Substitutions in an antibody Fv against a SUMO3-like protein

The target was small ubiquitin-related modifier 3-like from Rhopalosiphum.

Target sequence: MIFHTSKMAENKGDAHEIKITVNVLGIDNNIIQFSIKKHCHLQKLMDAYYIRSGLDEASITFQIDGKRIHGINTLQDVGIKNNDTIEVYQQQFGGGLYLNYY

Starting Fv, numbered sequentially along each chain: VH: EVQLVQSGAELKKPGESLKISCKASGYSFTNGLFVWVRQMPGEGLEWMGSINSRYLIKRYSLSFEGRVTFSVDKSTTTAYLQWSSLKVSDSAIYYCARRGPRRSTLLVLAPWGQGTLVTVSS VL: DIVMTQSPSSLSASVGDRVTITCRASQSVSNILNWYQQKPGKAPKVLIYAASNLQSGIPSRFSGSGSGSHFTLTISSLQPEDFATYYCQEVDNLARYTFGQGTKVEIK

Structure prediction before any mutation:
Amino acid sequence: MIFHTSKMAENKGDAHEIKITVNVLGIDNNIIQFSIKKHCHLQKLMDAYYIRSGLDEASITFQIDGKRIHGINTLQDVGIKNNDTIEVYQQQFGGGLYLNYY
Amino acid sequence: EVQLVQSGAELKKPGESLKISCKASGYSFTNGLFVWVRQMPGEGLEWMGSINSRYLIKRYSLSFEGRVTFSVDKSTTTAYLQWSSLKVSDSAIYYCARRGPRRSTLLVLAPWGQGTLVTVSS
Amino acid sequence: DIVMTQSPSSLSASVGDRVTITCRASQSVSNILNWYQQKPGKAPKVLIYAASNLQSGIPSRFSGSGSGSHFTLTISSLQPEDFATYYCQEVDNLARYTFGQGTKVEIK
Repeated sequence: MIFHTSKMAENKGDAHEIKITVNVLGIDNNIIQFSIKKHCHLQKLMDAYYIRSGLDEASITFQIDGKRIHGINTLQDVGIKNNDTIEVYQQQFGGGLYLNYY
Repeated sequence: EVQLVQSGAELKKPGESLKISCKASGYSFTNGLFVWVRQMPGEGLEWMGSINSRYLIKRYSLSFEGRVTFSVDKSTTTAYLQWSSLKVSDSAIYYCARRGPRRSTLLVLAPWGQGTLVTVSS
Repeated sequence: DIVMTQSPSSLSASVGDRVTITCRASQSVSNILNWYQQKPGKAPKVLIYAASNLQSGIPSRFSGSGSGSHFTLTISSLQPEDFATYYCQEVDNLARYTFGQGTKVEIK
């Protein structure tokens, strides 16, 4: 996974090998750009985001156009296009226990 | 469709406090980033900073940090821009804007409010 | 910090002319580069987003191109309603917005 990349050199003769740029807008308003192929599963992008942000995967969810997206889907399944932005939201925990005692 | 309606023009004296508003209406939104922009008479647009209404995370441009305060009332979807002590040099038009609601426009400022003229004179 | 410089600062043109406005960044920026139009007494309006994408409802005579540190806005055939001030604007990785100083397009 390549972060903050300029345009990648294209591999001629294979259009589905073309990488697109996807922005991820974090809960802190930071923006991380990813270069990724449309047929990749979103889990690949999500895992890279957890590493870069330092956030636990149980603490956040990803949304596009207000709808939660899941790692099992590909970018193509969701219809993500070049320069689209995915939003990160804080996971809401039921019961509230962790908020009060740590 | 989101509309932003700003409070009316203000005539103030140096040293007075001021709080102006920017109300979002017509659409509930997933991640409310309000952006404030100053335009001095005859000048260009100048980003002042932003506030994320969901998580209350603020960013100020270096020129405005310590000079203004941003806040939000989530229940009325209203953002506020506030000075504790106005100077004559604060005379300008102040715009609020929000980023777009869709994946392709989330990092674009649309819509904009109509602007609030602030005049500070002795 | 990034400085966005537009050229020219002003220009005069006739209806039907092809108009090109440039925007240069002091450092290489991502494709998060937008163009706005502002008419006197009105708030800015987005024309182009992410360097080259035409905003919905904006006439096709407007186009954007460029990457890195050099971007252009082109109006292929200037119309009477296009006399306005145009701003480029970039968004950095901290969601900070930087505007160019503006380009005023006046009728000849």

Every structure and binding effect described here was predicted by computation, and none was measured.

1. The first design carried light-chain A50T in CDR-L2, where the alanine lay against Asn83 in a target loop. Predicted affinity was essentially unchanged, and the starting design remained the template. Threonine kept the same contact, while heavy-chain Asn52 lost its hydrogen bond to target Asn29. The site apparently had room for a slightly larger, polar side chain but offered it no advantage.

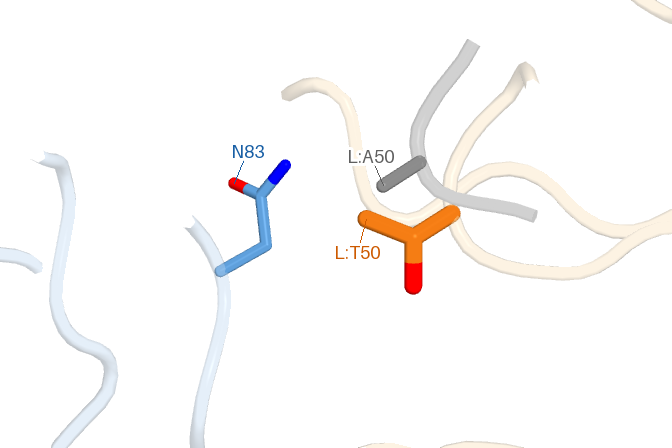
Light-chain A50T beside target Asn83, with the old side chain in gray, the new one in orange and target residues in blue. Each close-up shows one of several predicted models, with close polar atoms joined by dashes; the description keeps to bonds found in a majority of the models.

2. Heavy-chain L107G was combined with light-chain N93H. Leu107, in CDR-H3, rested on the target strand residues Asn23 and Ile31, and Asn93, in CDR-L3, made a backbone-to-backbone hydrogen bond with the same Ile31. The result was a large predicted loss, and the pair was dropped. The complex could not be modelled reliably. Glycine removes a nonpolar side chain and loosens a loop, which may have mattered, but a contribution from the histidine could not be excluded.

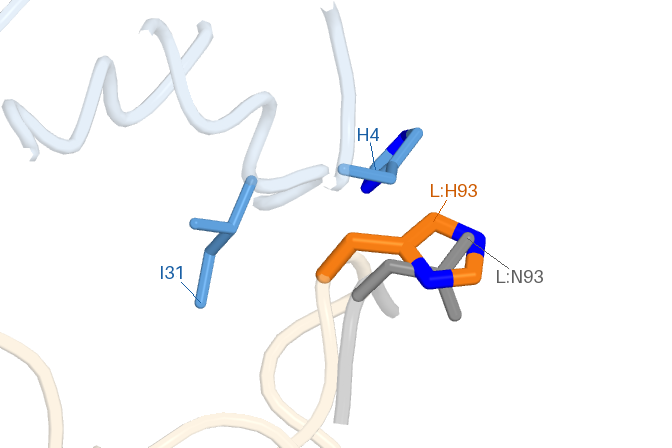
Light-chain N93H, with the variant overlaid on the earlier design's pose, near target His4 and Ile31.

3. This design paired heavy-chain R103H with light-chain R96P. Arg103, in CDR-H3, lay against target Ile64, Asp65 and Asp84, formed a salt bridge with Asp65 and hydrogen-bonded to the backbone of Val78 and Gly79. Its own backbone bonded to Asp65 and to the backbone of Thr85. Arg96, in CDR-L3, had no persistent target contact. The design ranked far lower and was discarded, with no dependable binding geometry to inspect. Histidine lacks the reach and steady positive charge of arginine, and proline could have distorted CDR-L3, so either may have been responsible.

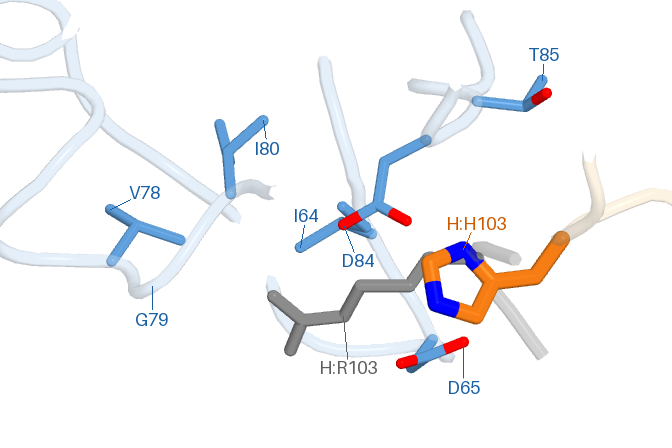
Heavy-chain R103H among target Ile64, Asp65, Val78, Gly79, Ile80, Asp84 and Thr85.

4. Heavy-chain L107D was tested alone, replacing the leucine that covered target Asn23 and Ile31. Predicted affinity fell sharply, so the template kept leucine. The docking of the variant was too uncertain to assign contacts. Aspartate is shorter than leucine and costly to strip of water, which probably made it a poor partner for the nonpolar Ile31.

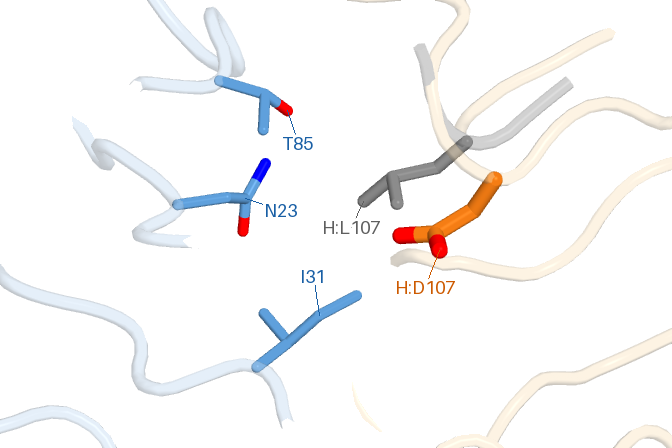
Heavy-chain L107D with target Asn23, Ile31 and Thr85.

5. Heavy-chain Y55R came with light-chain S30K. Tyr55, in CDR-H2, sat against target Ile27 and Gln90 and hydrogen-bonded to the Gln90 backbone, whereas Ser30, in CDR-L1, only grazed target Gln33. Together the substitutions were expected to reduce affinity, and neither was kept. Arg55 touched Ile27 and Tyr89 but no longer engaged Gln90, and Lys30 stayed at the margin. Heavy-chain Arg54 gained a hydrogen bond to target Tyr89, while heavy-chain Asn52 lost its bond to target Asn29. Losing the hold on Gln90 was a plausible cause, though the two substitutions were not separated.

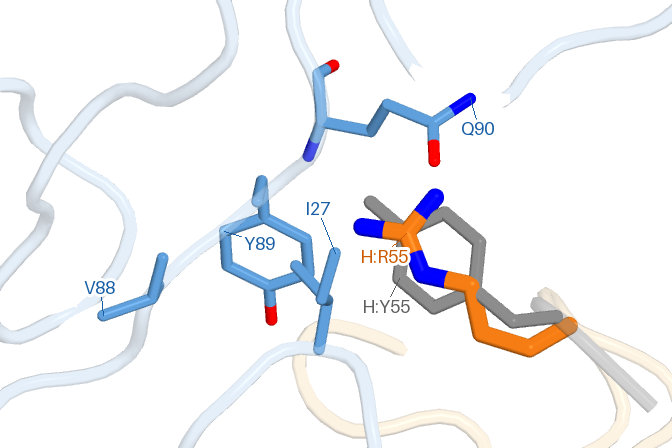
Heavy-chain Y55R near target Ile27, Val88, Tyr89 and Gln90.

6. Light-chain V91L lengthened a CDR-L3 side chain that only just reached target Ile31. Predicted affinity rose, and this design became the template. Leu91 now sat firmly against Ile31, although heavy-chain Ile57 lost contact with target Asp28. The extra carbon probably closed a gap between nonpolar surfaces, burying more of Ile31 without adding a polar group in need of a partner.

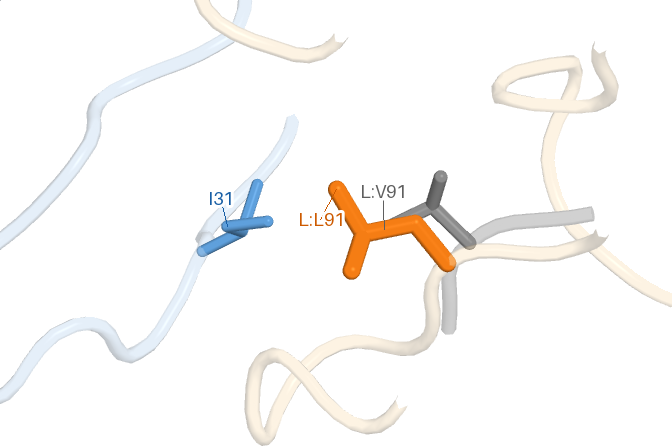
Light-chain V91L next to target Ile31.

7. Heavy-chain R59K/R103W altered both CDR-H2 and CDR-H3. Arg59 hydrogen-bonded to target Asn30 and the Asp28 backbone, and Arg103 held its polar network around target Asp65. Predicted affinity decreased greatly, leaving the template as it was. Lys59 preserved the arginine's bonds, and heavy-chain Ile57 regained target Asp28. Trp103 lay against target Ile64, Asp65, Gly79, Ile80 and Asp84 and kept the backbone bond to Thr85, but the salt bridge and the hydrogen bonds to Asp65, Val78 and Gly79 disappeared. This pointed to position 103 without proving it, and suggested that bulk could not replace a cation among carboxylates and backbone carbonyls.

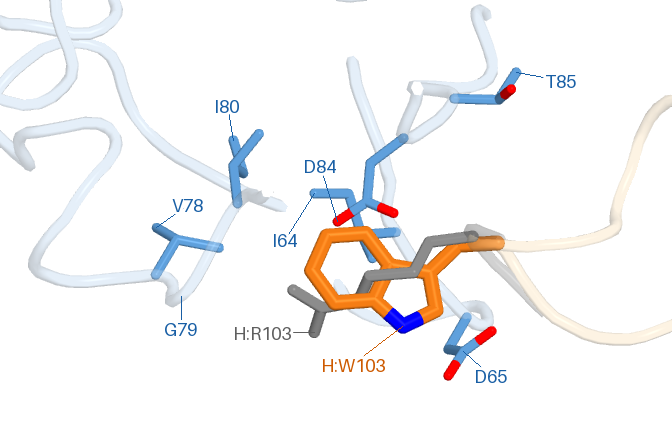
Heavy-chain R103W among target Ile64, Asp65, Val78, Gly79, Ile80, Asp84 and Thr85.

8. Heavy-chain R59I was joined by light-chain I32T. Arg59 bonded to target Asp28 and Asn30, while Ile32, in CDR-L1, leaned on target Ile31 and Gln33. A large predicted loss followed, and both were rejected. Ile59 touched target Asn29, but its side chain could donate no hydrogen bonds. The smaller Thr32 left Ile31 and merely brushed Gln33. The design had given up both polar bonding and nonpolar cover, and either could have contributed.

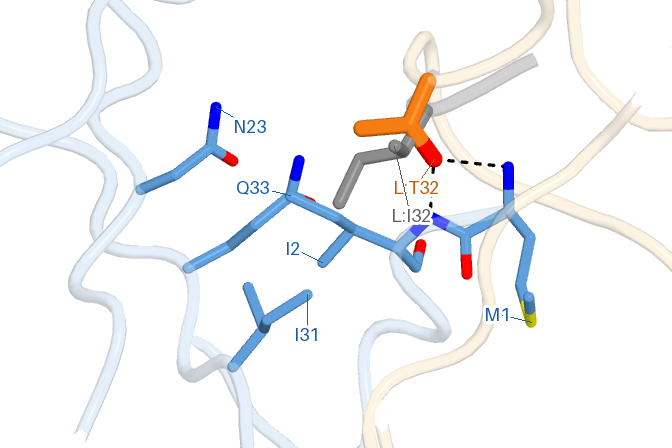
Light-chain I32T with target Met1, Ile2, Asn23, Ile31 and Gln33.

9. Heavy-chain R102K replaced a CDR-H3 arginine in marginal contact with target Asp65. The design ranked about level with the template and was not adopted. Lysine was just as peripheral, and light-chain Ile32 lost its contact with target Ile31. With the charge conserved and no close fit to disturb, the choice of cation seemed to matter little.

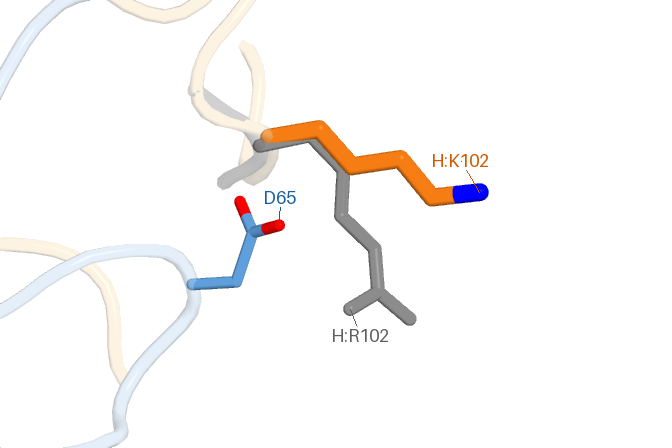
Heavy-chain R102K near target Asp65.

10. Heavy-chain Y55I, made alone, removed the ring that met target Ile27 and Gln90 and bonded to the Gln90 backbone. Predicted affinity decreased, and tyrosine stayed. Ile55 touched target Asp28 instead, as did heavy-chain Ile57. Isoleucine is shorter and has no hydroxyl, so this position probably needed reach and a well-placed hydrogen-bonding group as well as nonpolar surface.

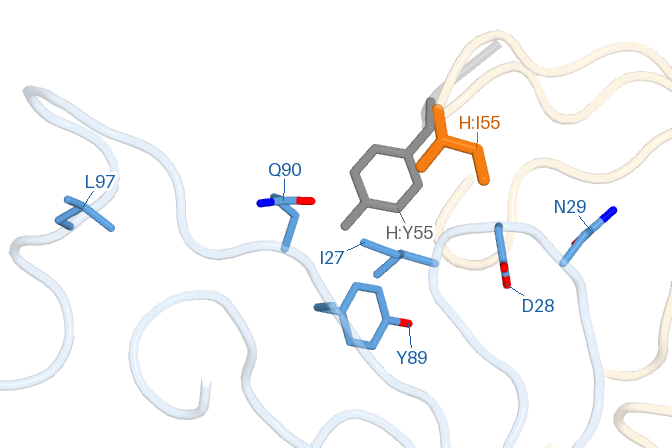
Heavy-chain Y55I with target Ile27, Asp28, Asn29, Tyr89, Gln90 and Leu97.

11. Heavy-chain Y55W was combined with light-chain A50T, changing the tyrosine at target Ile27 and Gln90 and the alanine at target Asn83. This design ranked lower and was set aside. Thr50 still met Asn83, and Trp55 covered Ile27, Tyr89 and Gln90 but made no hydrogen bond to the Gln90 backbone. Since A50T had been neutral on the earlier template, tryptophan was the likelier cause. Arginine, isoleucine and tryptophan had all lost that bond, which suggested it was worth more than added contact area.

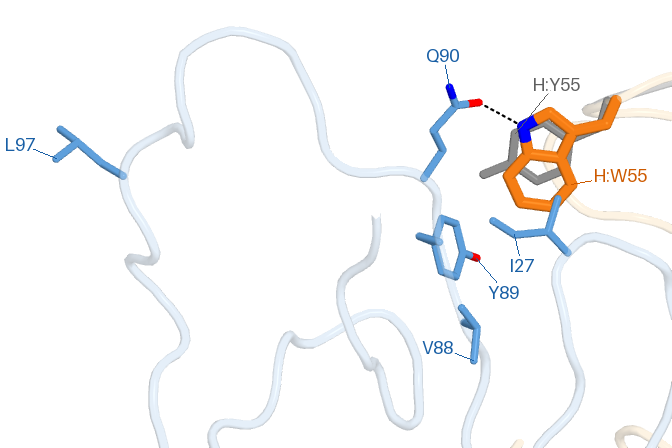
Heavy-chain Y55W with target Ile27, Val88, Tyr89, Gln90 and Leu97.

12. Heavy-chain V108T accompanied light-chain L94R. Val108, in CDR-H3, had no lasting contact with the target, and Leu94, in CDR-L3, lightly touched target Asn29 and Asn30. The pair gave a predicted gain, and both were carried into a new template. Thr108 remained off the target and Arg94 stayed marginal. The new contacts arose in CDR-H1, where heavy-chain Thr30 met target Glu87 and the backbone of heavy-chain Asn31 bonded to target Tyr89. A small shift in loop shape or docking was possible, but the contacts at the substituted positions did not explain the gain, and neither substitution could be credited alone.

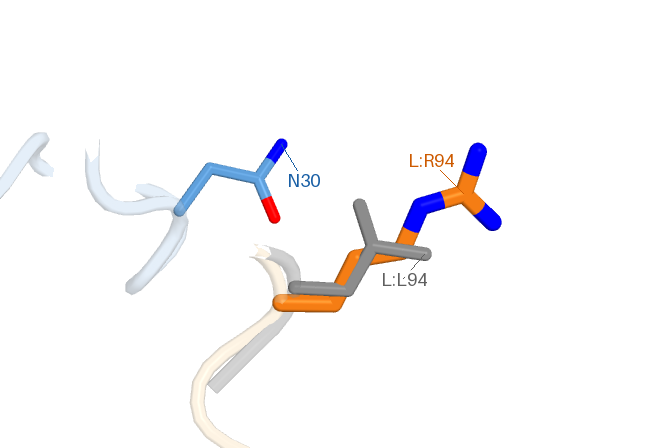
Light-chain L94R near target Asn30.

13. Heavy-chain T30R/L107S changed the CDR-H1 threonine beside target Glu87 and the leucine that, in this template, lay across target Asn23, Ile31 and Thr85. Predicted affinity fell steeply, and the pair was not retained. Arg30 touched target Asp65 and formed a salt bridge with Glu87, but Ser107 had no consistent target contact. Heavy-chain Phe29 lost its contact with target Gly66 and its backbone bond to Tyr89, and heavy-chain Asn31 lost its backbone bond to target Glu87. The salt bridge apparently could not offset the vacated leucine site, the disturbed CDR-H1, or both.

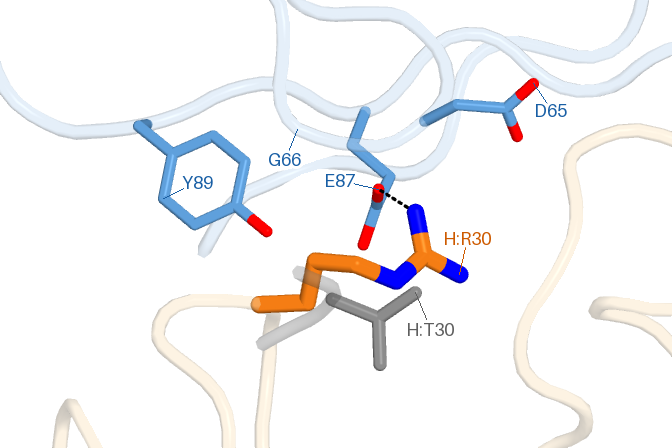
Heavy-chain T30R with target Asp65, Gly66, Glu87 and Tyr89.

14. Heavy-chain L107F placed an aromatic ring where leucine met target Asn23, Ile31 and Thr85. It was expected to reduce affinity greatly, and the template stood. Phe107 kept those contacts and added target Leu25, yet heavy-chain Phe29 lost target Asp65 and Gly66 and its backbone bond to Tyr89. The larger, flat ring may have shifted the Fv enough to loosen CDR-H1. Alongside the aspartate result, this implied that the site selected for size and shape as well as nonpolar character.

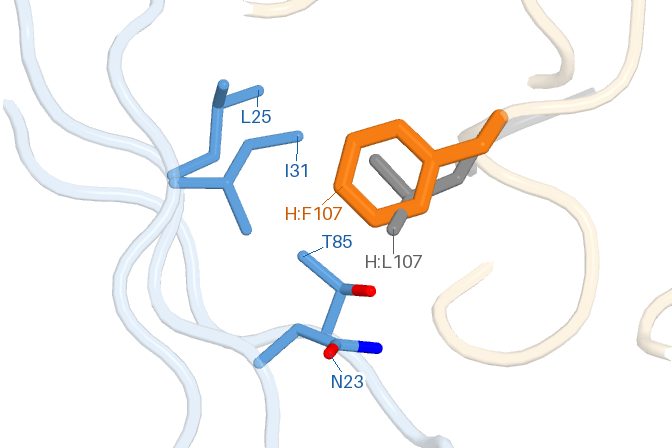
Heavy-chain L107F with target Asn23, Leu25, Ile31 and Thr85.

15. Heavy-chain R99F/L107Q replaced the CDR-H3 arginine resting on target Leu25 and the leucine over target Asn23, Ile31 and Thr85. The design ranked far lower and was dropped. No trustworthy arrangement of the complex emerged. A polar amide at 107 probably suited the site poorly, in line with the other replacements there, but the effect of Phe99 remained unknown.

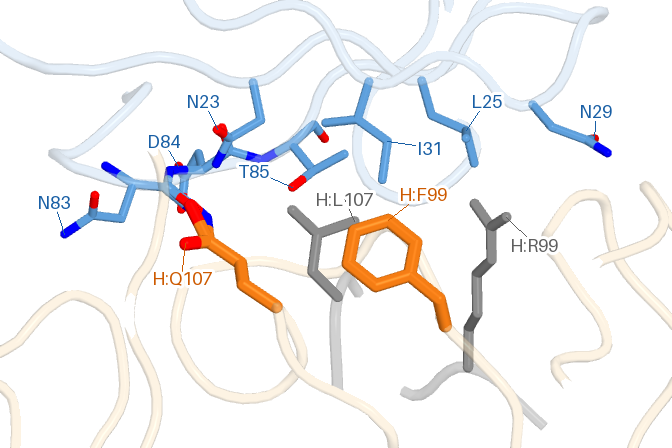
Heavy-chain R99F/L107Q with target Asn23, Leu25, Asn29, Ile31, Asn83, Asp84 and Thr85.

The best design overall was design 12, which carried heavy-chain V108T and light-chain V91L/L94R. It ranked far higher than the starting Fv, and its interface was predicted with confidence.

Final sequence: VH: EVQLVQSGAELKKPGESLKISCKASGYSFTNGLFVWVRQMPGEGLEWMGSINSRYLIKRYSLSFEGRVTFSVDKSTTTAYLQWSSLKVSDSAIYYCARRGPRRSTLLTLAPWGQGTLVTVSS VL: DIVMTQSPSSLSASVGDRVTITCRASQSVSNILNWYQQKPGKAPKVLIYAASNLQSGIPSRFSGSGSGSHFTLTISSLQPEDFATYYCQELDNRARYTFGQGTKVEIK

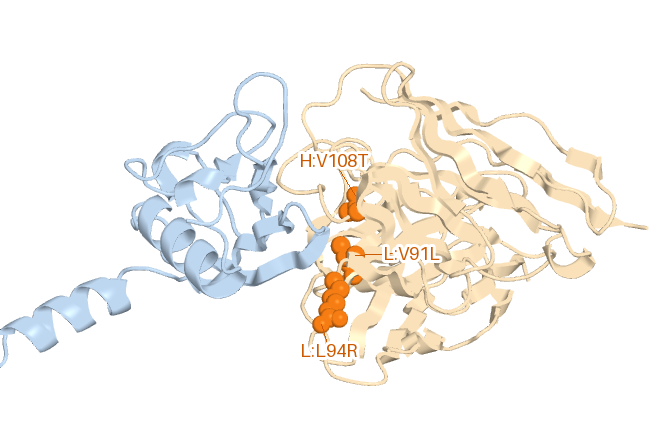
The whole final complex, with the target in pale blue, the binder in pale orange and side chains that differ from the start as orange spheres.

The predictions favored close aliphatic cover of target Ile31, supplied by leucines at heavy-chain 107 and light-chain 91, beside a backbone hydrogen bond from light-chain Asn93. They favored tyrosine at heavy-chain 55, spanning target Ile27 and Gln90 and bonding to the Gln90 backbone. They also supported arginine at heavy-chain 103 for the acidic site around target Asp65 and Asp84, and a long hydrogen-bond donor at heavy-chain 59 for target Asp28 and Asn30, although both inferences rested on paired substitutions. Light-chain 50 and heavy-chain 102 tolerated modest changes. The predictions argued against smaller, polar or aromatic residues at heavy-chain 107, against giving up the tyrosine's hydrogen bond, and against adding contacts at the expense of the CDR-H1 hold on target Gly66, Glu87 and Tyr89.